User: What is the target?

Advisor: It is a DUF1330 domain-containing protein from Microvirga, possibly just one domain of it.

User: Here are the sequences of the target and the 92-residue starting minibinder.

Target: MTPEPIDQYTPEYTYEGFEIDEVPPEEFAAGIQQEVELIGGCVTASIWEGPPNAGMARVIVAFPDQKDLEVYIRRYYSEGDLDPEIIEQEVASIREI

Starting binder: SKEEERRENLEYYLKFLKEALEMVENEKVSLRQINGVENFVKFLKKEGIDEKFAEKMEDFKEDLSKGKIKEKKEEHIKILEEAIEKVEKLLQ

Computed backbone of the complex, before any changes:
Amino acid sequence: MTPEPIDQYTPEYTYEGFEIDEVPPEEFAAGIQQEVELIGGCVTASIWEGPPNAGMARVIVAFPDQKDLEVYIRRYYSEGDLDPEIIEQEVASIREI
Amino acid sequence: SKEEERRENLEYYLKFLKEALEMVENEKVSLRQINGVENFVKFLKKEGIDEKFAEKMEDFKEDLSKGKIKEKKEEHIKILEEAIEKVEKLLQ
Repeated sequence: MTPEPIDQYTPEYTYEGFEIDEVPPEEFAAGIQQEVELIGGCVTASIWEGPPNAGMARVIVAFPDQKDLEVYIRRYYSEGDLDPEIIEQEVASIREI
Repeated sequence: SKEEERRENLEYYLKFLKEALEMVENEKVSLRQINGVENFVKFLKKEGIDEKFAEKMEDFKEDLSKGKIKEKKEEHIKILEEAIEKVEKLLQ
């Protein structure tokens, strides 16, 4: 008996997105789902971090390729007045995993 | 109840603030910490706990967003230590 070859898995790279606009996790997830899927990822979880009235929506995205996750992070946080170095620090923290 | 909800929120923020203090002590910043500080500021204002202190925390959030981490490290540590003490007293 020859076992079926197991496909080479690609490590999933995950990122926890936090939302501060008091949007429930499922609404936050729905708001980002099209862009996540366009880049090649998927939303794998959406929950509250902490109590619903104080915590943040926590949405976990997974990408089969770390480069795609990095593209997503830079695009998602490219708006606003964040220092670009902060965005790069966030990207670097993922590489350490 | 509103009192139970407020206590649960304070317990969450205590844990968050201790994590933020560790990040500042190591001269690190994360988007989670920036967003969480903003939520803490909103919480303080919404509950009417200490509006003057909420302004200090908002200034801290702006410093983090602009990458002013090393130059104000001791000031940020003191603000976070004050926030932790304030939350601990409210939980007593």

Where is the site?

Advisor: It spans the target's loops around Glu19 to Glu22, Gly50 to Gly55 and Asp81 to Asp83, strand residues including Glu49, Met56 and Arg58, and helical residues including Tyr77, Ile86 and Glu90. All structures and binding outcomes here are computed predictions, and none has been measured. Each candidate is compared with the baseline, the best design so far. The starting binder has no reliably predicted pose.

User: Take Glu38 to Ile in the binder's second helix, with no known contacts to lose. True or false: this swap is predicted to favor binding.

Advisor: False; predicted binding is about the same. Trading a charge for a hydrophobic branch leaves the pose unresolved, and the baseline stays.

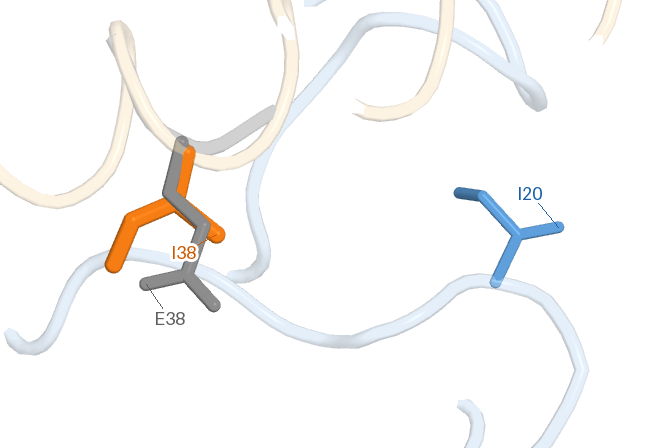
Binder Glu38 to Ile beside target Ile20, with the old side chain gray, the new one orange and target residues blue. In every panel, a dashed line is a polar contact in that particular model; the description keeps to bonds found in a majority of the models.

User: Binder Glu5, in the first helix, has no defined partner either. What is the predicted effect of Glu5 to Gln?

Advisor: Neutral. Gln5 grazes target Asn53, apparently too lightly to matter, and the swap is not kept.

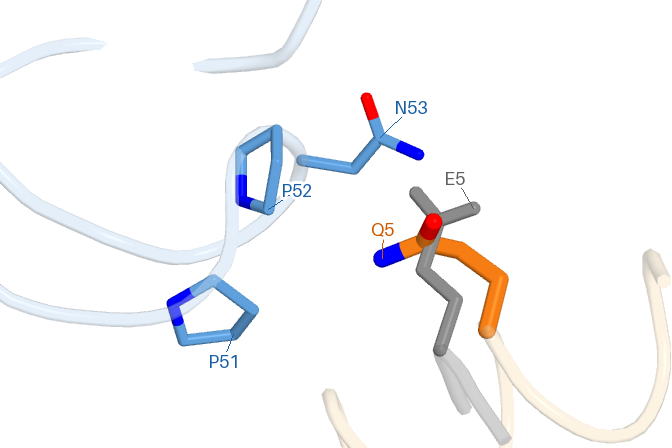
Glu5 to Gln, with target Pro51, Pro52 and Asn53.

User: Now Tyr12 to Val, Arg32 to Met and Ser65 to Thr, one in each of the first three helices, all without established contacts. Keep or toss?

Advisor: Toss; predicted binding worsens. There is still no dependable pose, so contacts cannot explain the loss or single out a swap.

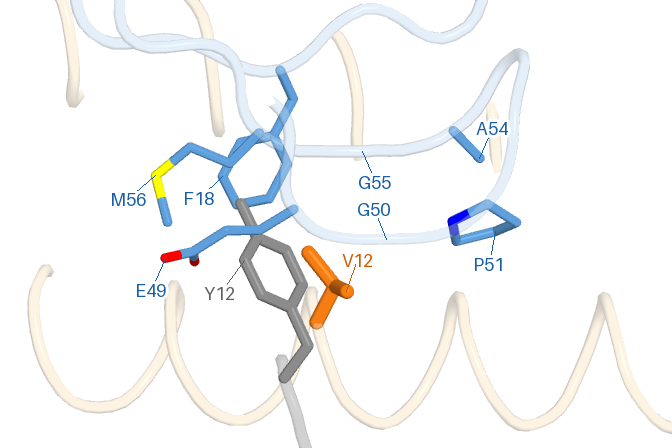
Tyr12 to Val, with target Glu49, Gly50, Pro51 and Ala54.

User: Tyr12 to Trp and Tyr13 to Phe in the first helix come with Lys66 to Ser in the third, again with no earlier contacts to compare. Is predicted binding lower or higher?

Advisor: Higher, and this becomes the baseline. A pose emerges, with Trp12 lying against target Glu49, Gly50, Pro51, Ala54 and Gly55 and hydrogen bonding to the Ala54 backbone. Phe13 also rests on Ala54, while Ser66 brushes Asp83. A loop of small residues plausibly offers flat rings a good surface, though no swap can be credited alone.

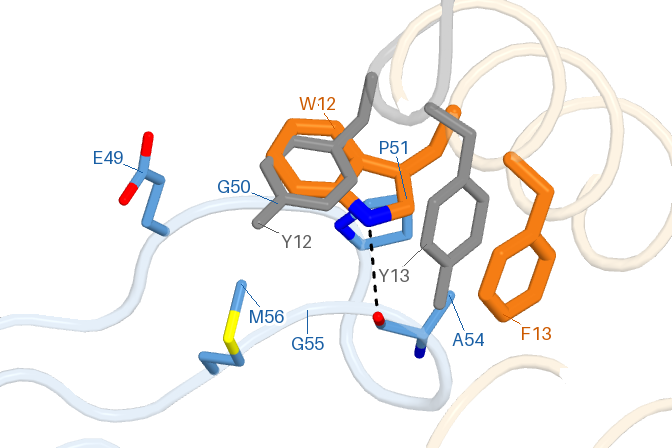
Tyr12 to Trp and Tyr13 to Phe, with target Glu49, Gly50, Pro51, Ala54 and Gly55.

User: Binder Ser30 sits in a loop and has no consistent contact with the target. Tell me plainly whether Ser30 to Thr is predicted to help or harm.

Advisor: It helps in the prediction and is carried forward. Thr30 has no lasting contact either, so the interface does not explain the gain. It might steady the start of the second helix.

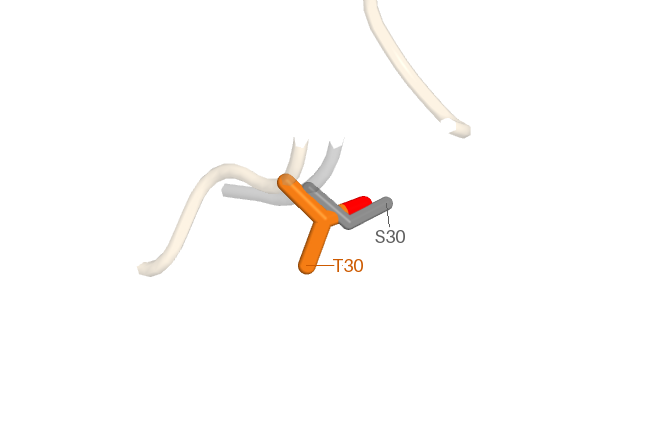
Ser30 to Thr, with no target residue near enough to draw.

User: The backbone of binder Ser65 hydrogen bonds to that of target Asp83. Is Ser65 to Arg a predicted gain or loss?

Advisor: Seemingly a gain, and it joins the baseline. Arg65 keeps that bond and leans on target Leu82. Elsewhere, binder Asn35 gains a hydrogen bond to the target's Phe18 backbone, and binder Glu38 settles against Ile20. The benefit could come from the longer side chain or from these wider adjustments.

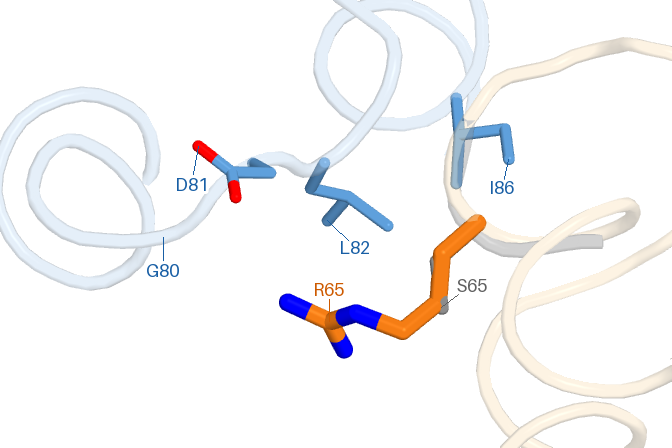
Ser65 to Arg, with target Asp81, Leu82 and Ile86.

User: Binder Leu31, in the second helix, nestles against target Tyr77, Leu82 and Glu90. True or false: Leu31 to Tyr is expected to favor binding.

Advisor: False; it is predicted to disfavor binding and is dropped. Tyr31 retains Tyr77 and Leu82 but loses Glu90, and the pose shifts. Binder Arg32 and Asn35 part from target Phe18, and Glu38 from Ile20. The ring probably fits this spot poorly and displaces the helix.

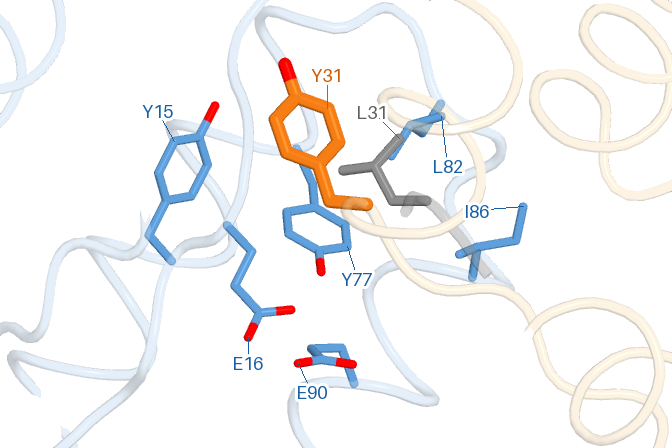
Leu31 to Tyr, with target Tyr77, Leu82, Ile86 and Glu90.

User: Consider Leu31 to Gln, Glu38 to Gln and Leu64 to Arg. Leu31 has those same partners, Glu38 rests on target Ile20, and Leu64, in the third helix, skims Ile86. What is the predicted effect?

Advisor: Negative, so the baseline stands. Gln38 and Arg64 keep their predecessors' contacts, but Gln31 holds only Tyr77. A polar amide likely suits this largely hydrophobic patch less than leucine does, although the other swaps may contribute.

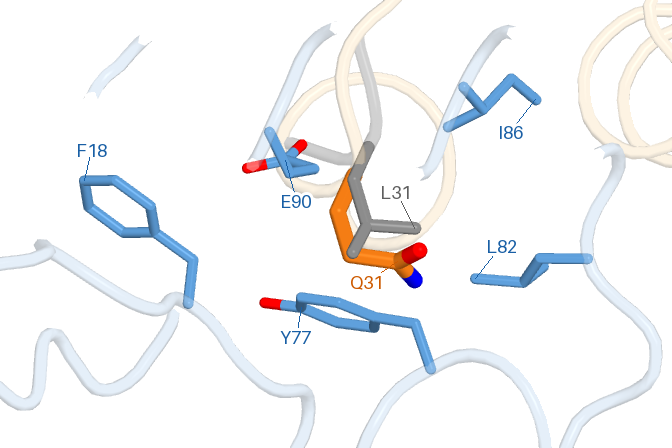
Leu31 to Gln, with target Tyr77, Leu82, Ile86 and Glu90.

User: Binder Arg32 lies along target Phe18 and Met56 and forms a salt bridge with Glu49. Arg32 to Asn: keep or toss?

Advisor: Toss; predicted binding worsens sharply. Asn32 only grazes Phe18 and Met56, and the salt bridge is gone. Binder Asn35 also loses its bond to Phe18, though Leu31 picks up target Ile86. Arginine's reach and positive charge both appear to matter here.

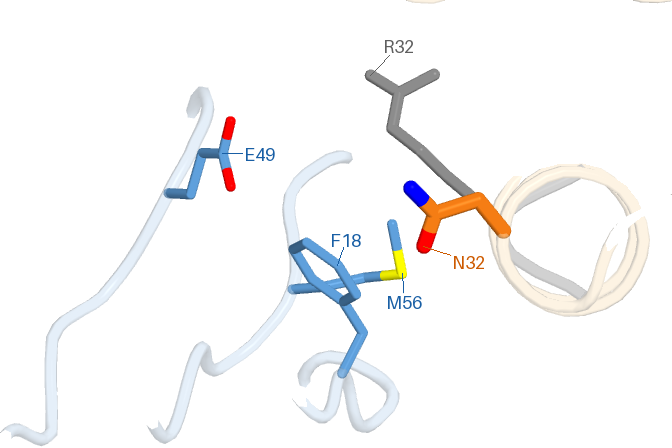
Arg32 to Asn, with target Phe18, Glu49 and Met56.

User: Binder Ser66 only brushes target Asp83. Is predicted binding lower or higher after Ser66 to Lys, which restores the starting residue?

Advisor: Higher, making this the baseline. Lys66 lightly touches Asp81 and Asp83, where a positive charge should be welcome. The second helix also trades its contacts with target Phe18 and Ile20 for Glu19, which forms a salt bridge with binder Arg32 and a hydrogen bond with Asn35. Arg32 comes near the like charge of target Arg58 too. The gain may therefore be partly indirect.

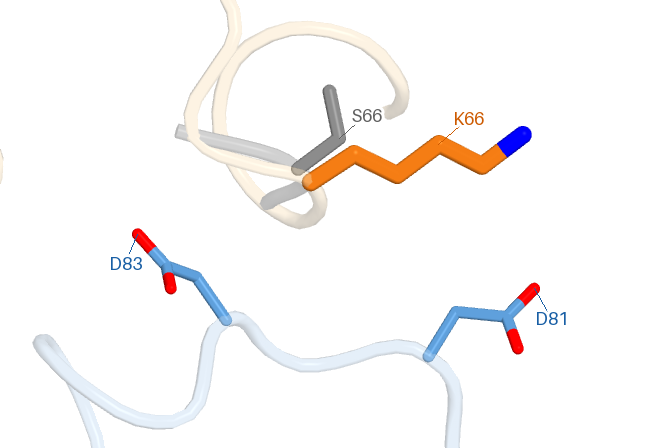
Ser66 to Lys, with target Asp81 and Asp83.

User: Binder Glu5 now hydrogen bonds to target Asn53, Phe13 rests on Ala54, and Leu31 meets Tyr77, Leu82 and Glu90. Do Glu5 to Gly, Phe13 to Trp and Leu31 to Tyr together help or harm predicted binding?

Advisor: They harm it greatly and are discarded. No reliable pose remains. Tyr31 was already unfavorable alone, while glycine may loosen the first helix and tryptophan may crowd it, but their shares cannot be separated.

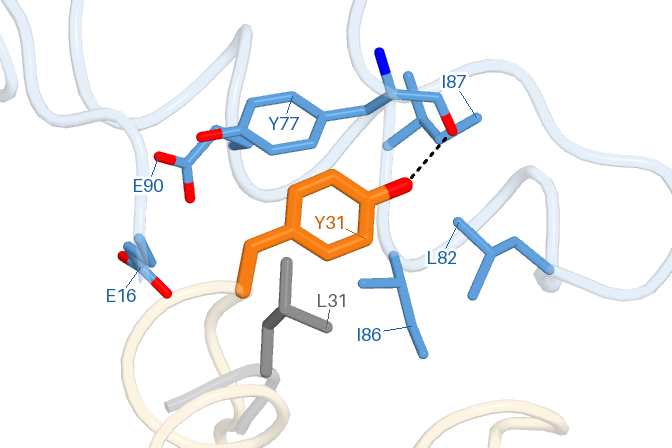
Leu31 to Tyr, with target Tyr77, Leu82, Ile86 and Glu90.

User: Binder Lys46, in the second helix, has no regular partner on the target. Is Lys46 to Arg a predicted gain or loss?

Advisor: Seemingly a loss, so Lys46 stays. Arg46 hydrogen bonds to the target's Asn53 backbone, but binder Asn35 loses its bond to Glu19. The new contact may come at the cost of a more useful one.

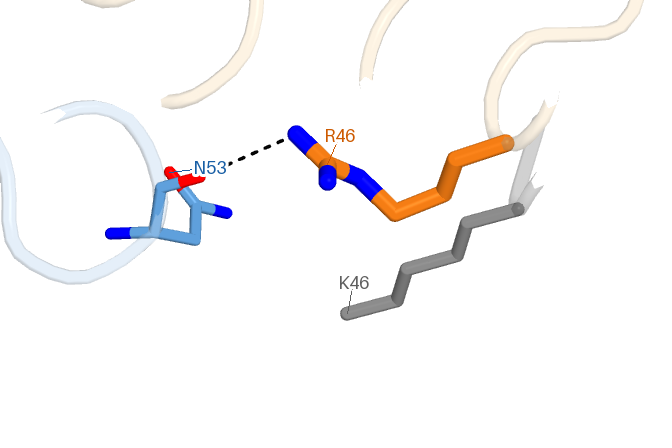
Lys46 to Arg, with target Asn53.

User: Next come Trp12 to Tyr, Asn39 to Lys and Arg65 to Ser. Trp12 covers target Glu49, Gly50, Pro51 and Ala54, bonding to the Ala54 backbone. Asn39, in the second helix, touches Asp21 and bonds to the Gly55 backbone. Arg65 has Leu82 and the Asp83 backbone bond. True or false: the set is predicted to favor binding.

Advisor: True, and all three carry forward. Tyr12 keeps Gly50, Pro51 and Ala54 but gives up Glu49 and the hydrogen bond. Ser65 retains just the backbone bond. Lys39 preserves the asparagine's contacts and adds Ala54 and Met56, while binder Asn9 gains packing with target Pro51 and Asn53 and a bond to the Asn53 backbone. Lysine's length and charge plausibly suit this acidic edge, and the smaller ring may let Asn9 approach, but neither effect is isolated.

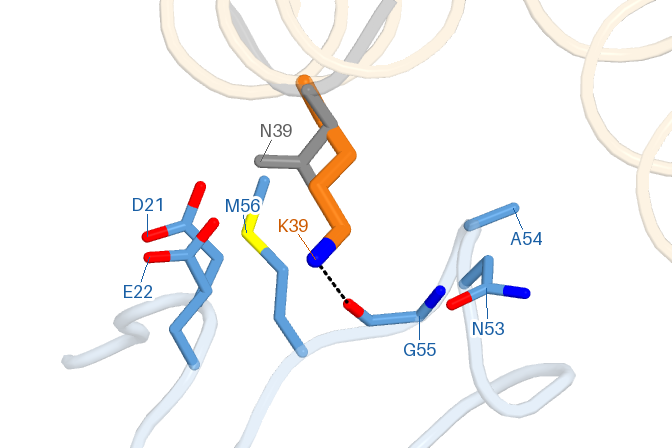
Asn39 to Lys, with target Asp21, Ala54, Gly55 and Met56.

User: Binder Phe13 still sits against target Ala54. What does Phe13 to Leu do to predicted binding?

Advisor: Negative, and strongly so; Phe13 stays. Leu13 also reaches Ala54, so the contacts do not account for the drop. The phenyl ring's particular shape may fill the space better or brace the binder's own helices.

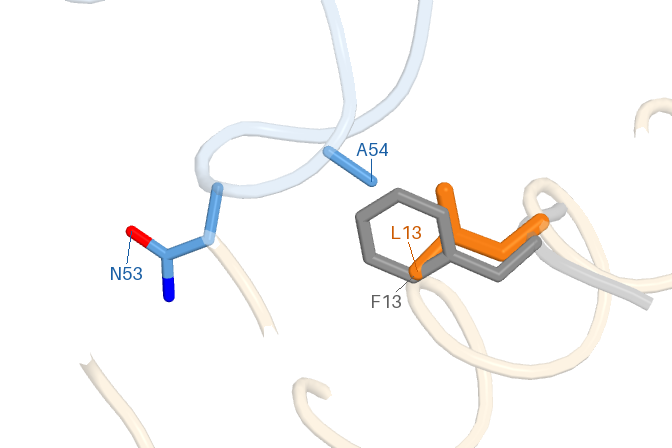
Phe13 to Leu, with target Asn53 and Ala54.

User: Binder Gly36, in the second helix, just grazes target Met56. Gly36 to Val: keep or toss?

Advisor: Toss; predicted binding falls. Val36 makes the same faint contact, so the cause is unclear. A branched side chain may be awkward where the helix passes close to the target.

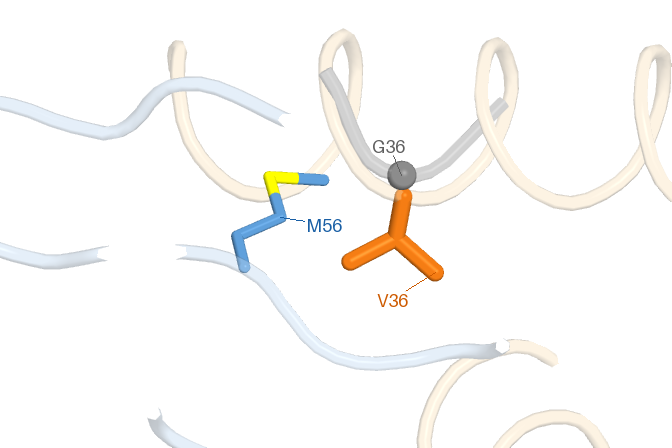
Gly36 to Val, with target Met56.

User: Binder Asn9 lies against target Pro51, Asn53 and Ala54, bonding to the backbones of the latter two. Arg32 pairs with Glu49 near Arg58, and Leu64 skims Ile86. Is predicted binding lower or higher after Asn9 to Asp, Arg32 to Gln and Leu64 to Asn?

Advisor: Much lower, and the baseline holds. Asp9 merely brushes Pro51 and Pro52, Gln32 has no stable contact, and Asn64 still skims Ile86. Binder Asn35 also leaves target Glu19, and Lys39 leaves Asp21. Aspartate lacks asparagine's side-chain hydrogen bond donor, and glutamine cannot form the salt bridge, so either could be responsible.

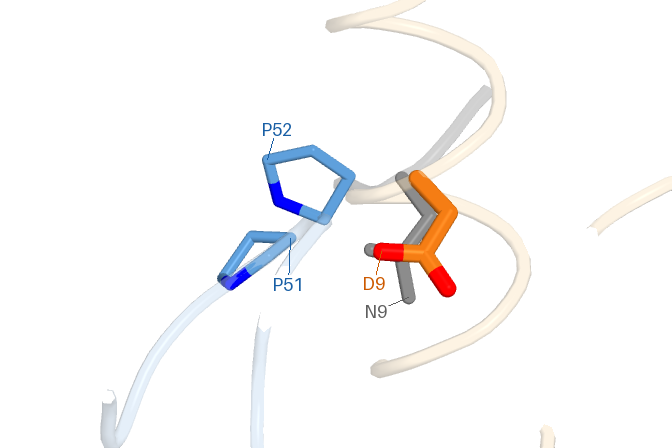
Asn9 to Asp, with target Pro51 and Pro52 and the old binder laid onto the new pose.

User: Take Arg32 to Gln, Asn35 to Glu and Lys46 to Arg. Arg32 pairs with target Glu49, Asn35 bonds to Glu19 and rests on it and Met56, and Lys46 has no steady partner. Do they help or harm in the prediction?

Advisor: They harm predicted binding severely and are not kept. The binder no longer has a dependable pose. Removing a positive charge and adding a negative one beside target Glu49 and Glu19 probably makes a poor match, and Arg46 was already unfavorable alone.

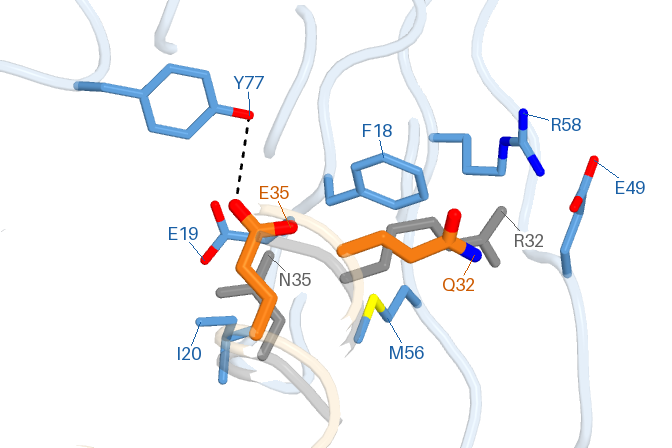
Arg32 to Gln and Asn35 to Glu, with target Glu19, Glu49, Met56 and Arg58.

User: Which design is best overall?

Advisor: It is the baseline formed by Trp12 to Tyr, Asn39 to Lys and Arg65 to Ser. Its predicted binding is far better than the start's, with a confidently modelled interface. After the reversions, it differs from the start only by Tyr13 to Phe, Ser30 to Thr and Asn39 to Lys.

Final binder: SKEEERRENLEYFLKFLKEALEMVENEKVTLRQINGVEKFVKFLKKEGIDEKFAEKMEDFKEDLSKGKIKEKKEEHIKILEEAIEKVEKLLQ

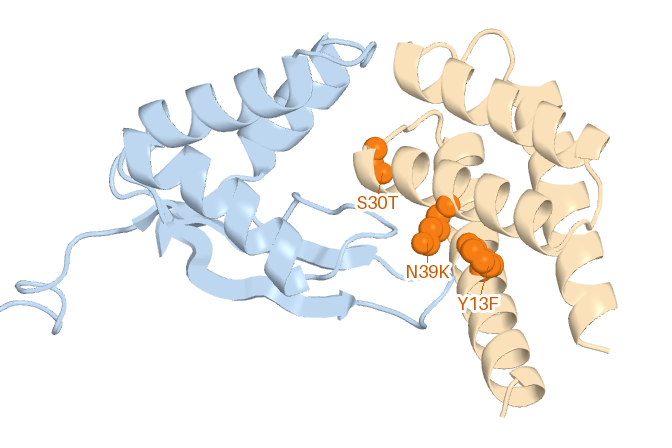
The final complex, with the target pale blue, the binder pale orange and side chains that differ from the start as orange spheres.

User: What does this target want from a binder?

Advisor: Against the target's Gly50 to Gly55 loop, the predictions favor an aromatic ring at binder position 12, phenylalanine at 13 and an amide at 9 that bonds to the backbone. The Tyr77 and Leu82 patch prefers a compact hydrophobic Leu31.

The acidic residues suit positive or neutral polar partners: binder Arg32 for target Glu49, Asn35 for Glu19, Lys39 and Lys42 for Asp21, and Lys66 near Asp81 and Asp83. Binder Val29 and Ser65 add hydrogen bonds through their backbones, to target Gln89 and Asp83, and Thr30 is favored without steady contact. Support is firmest for Phe13, Thr30, Leu31, Arg32 and Lys66, each compared in a single swap.

The predictions disfavor leucine at 13, tyrosine at 31, a short neutral residue at 32, valine at 36 and arginine at 46. With less certainty, since they come only in combined swaps, they also argue against a polar residue at 31 and acids at 9 or 35.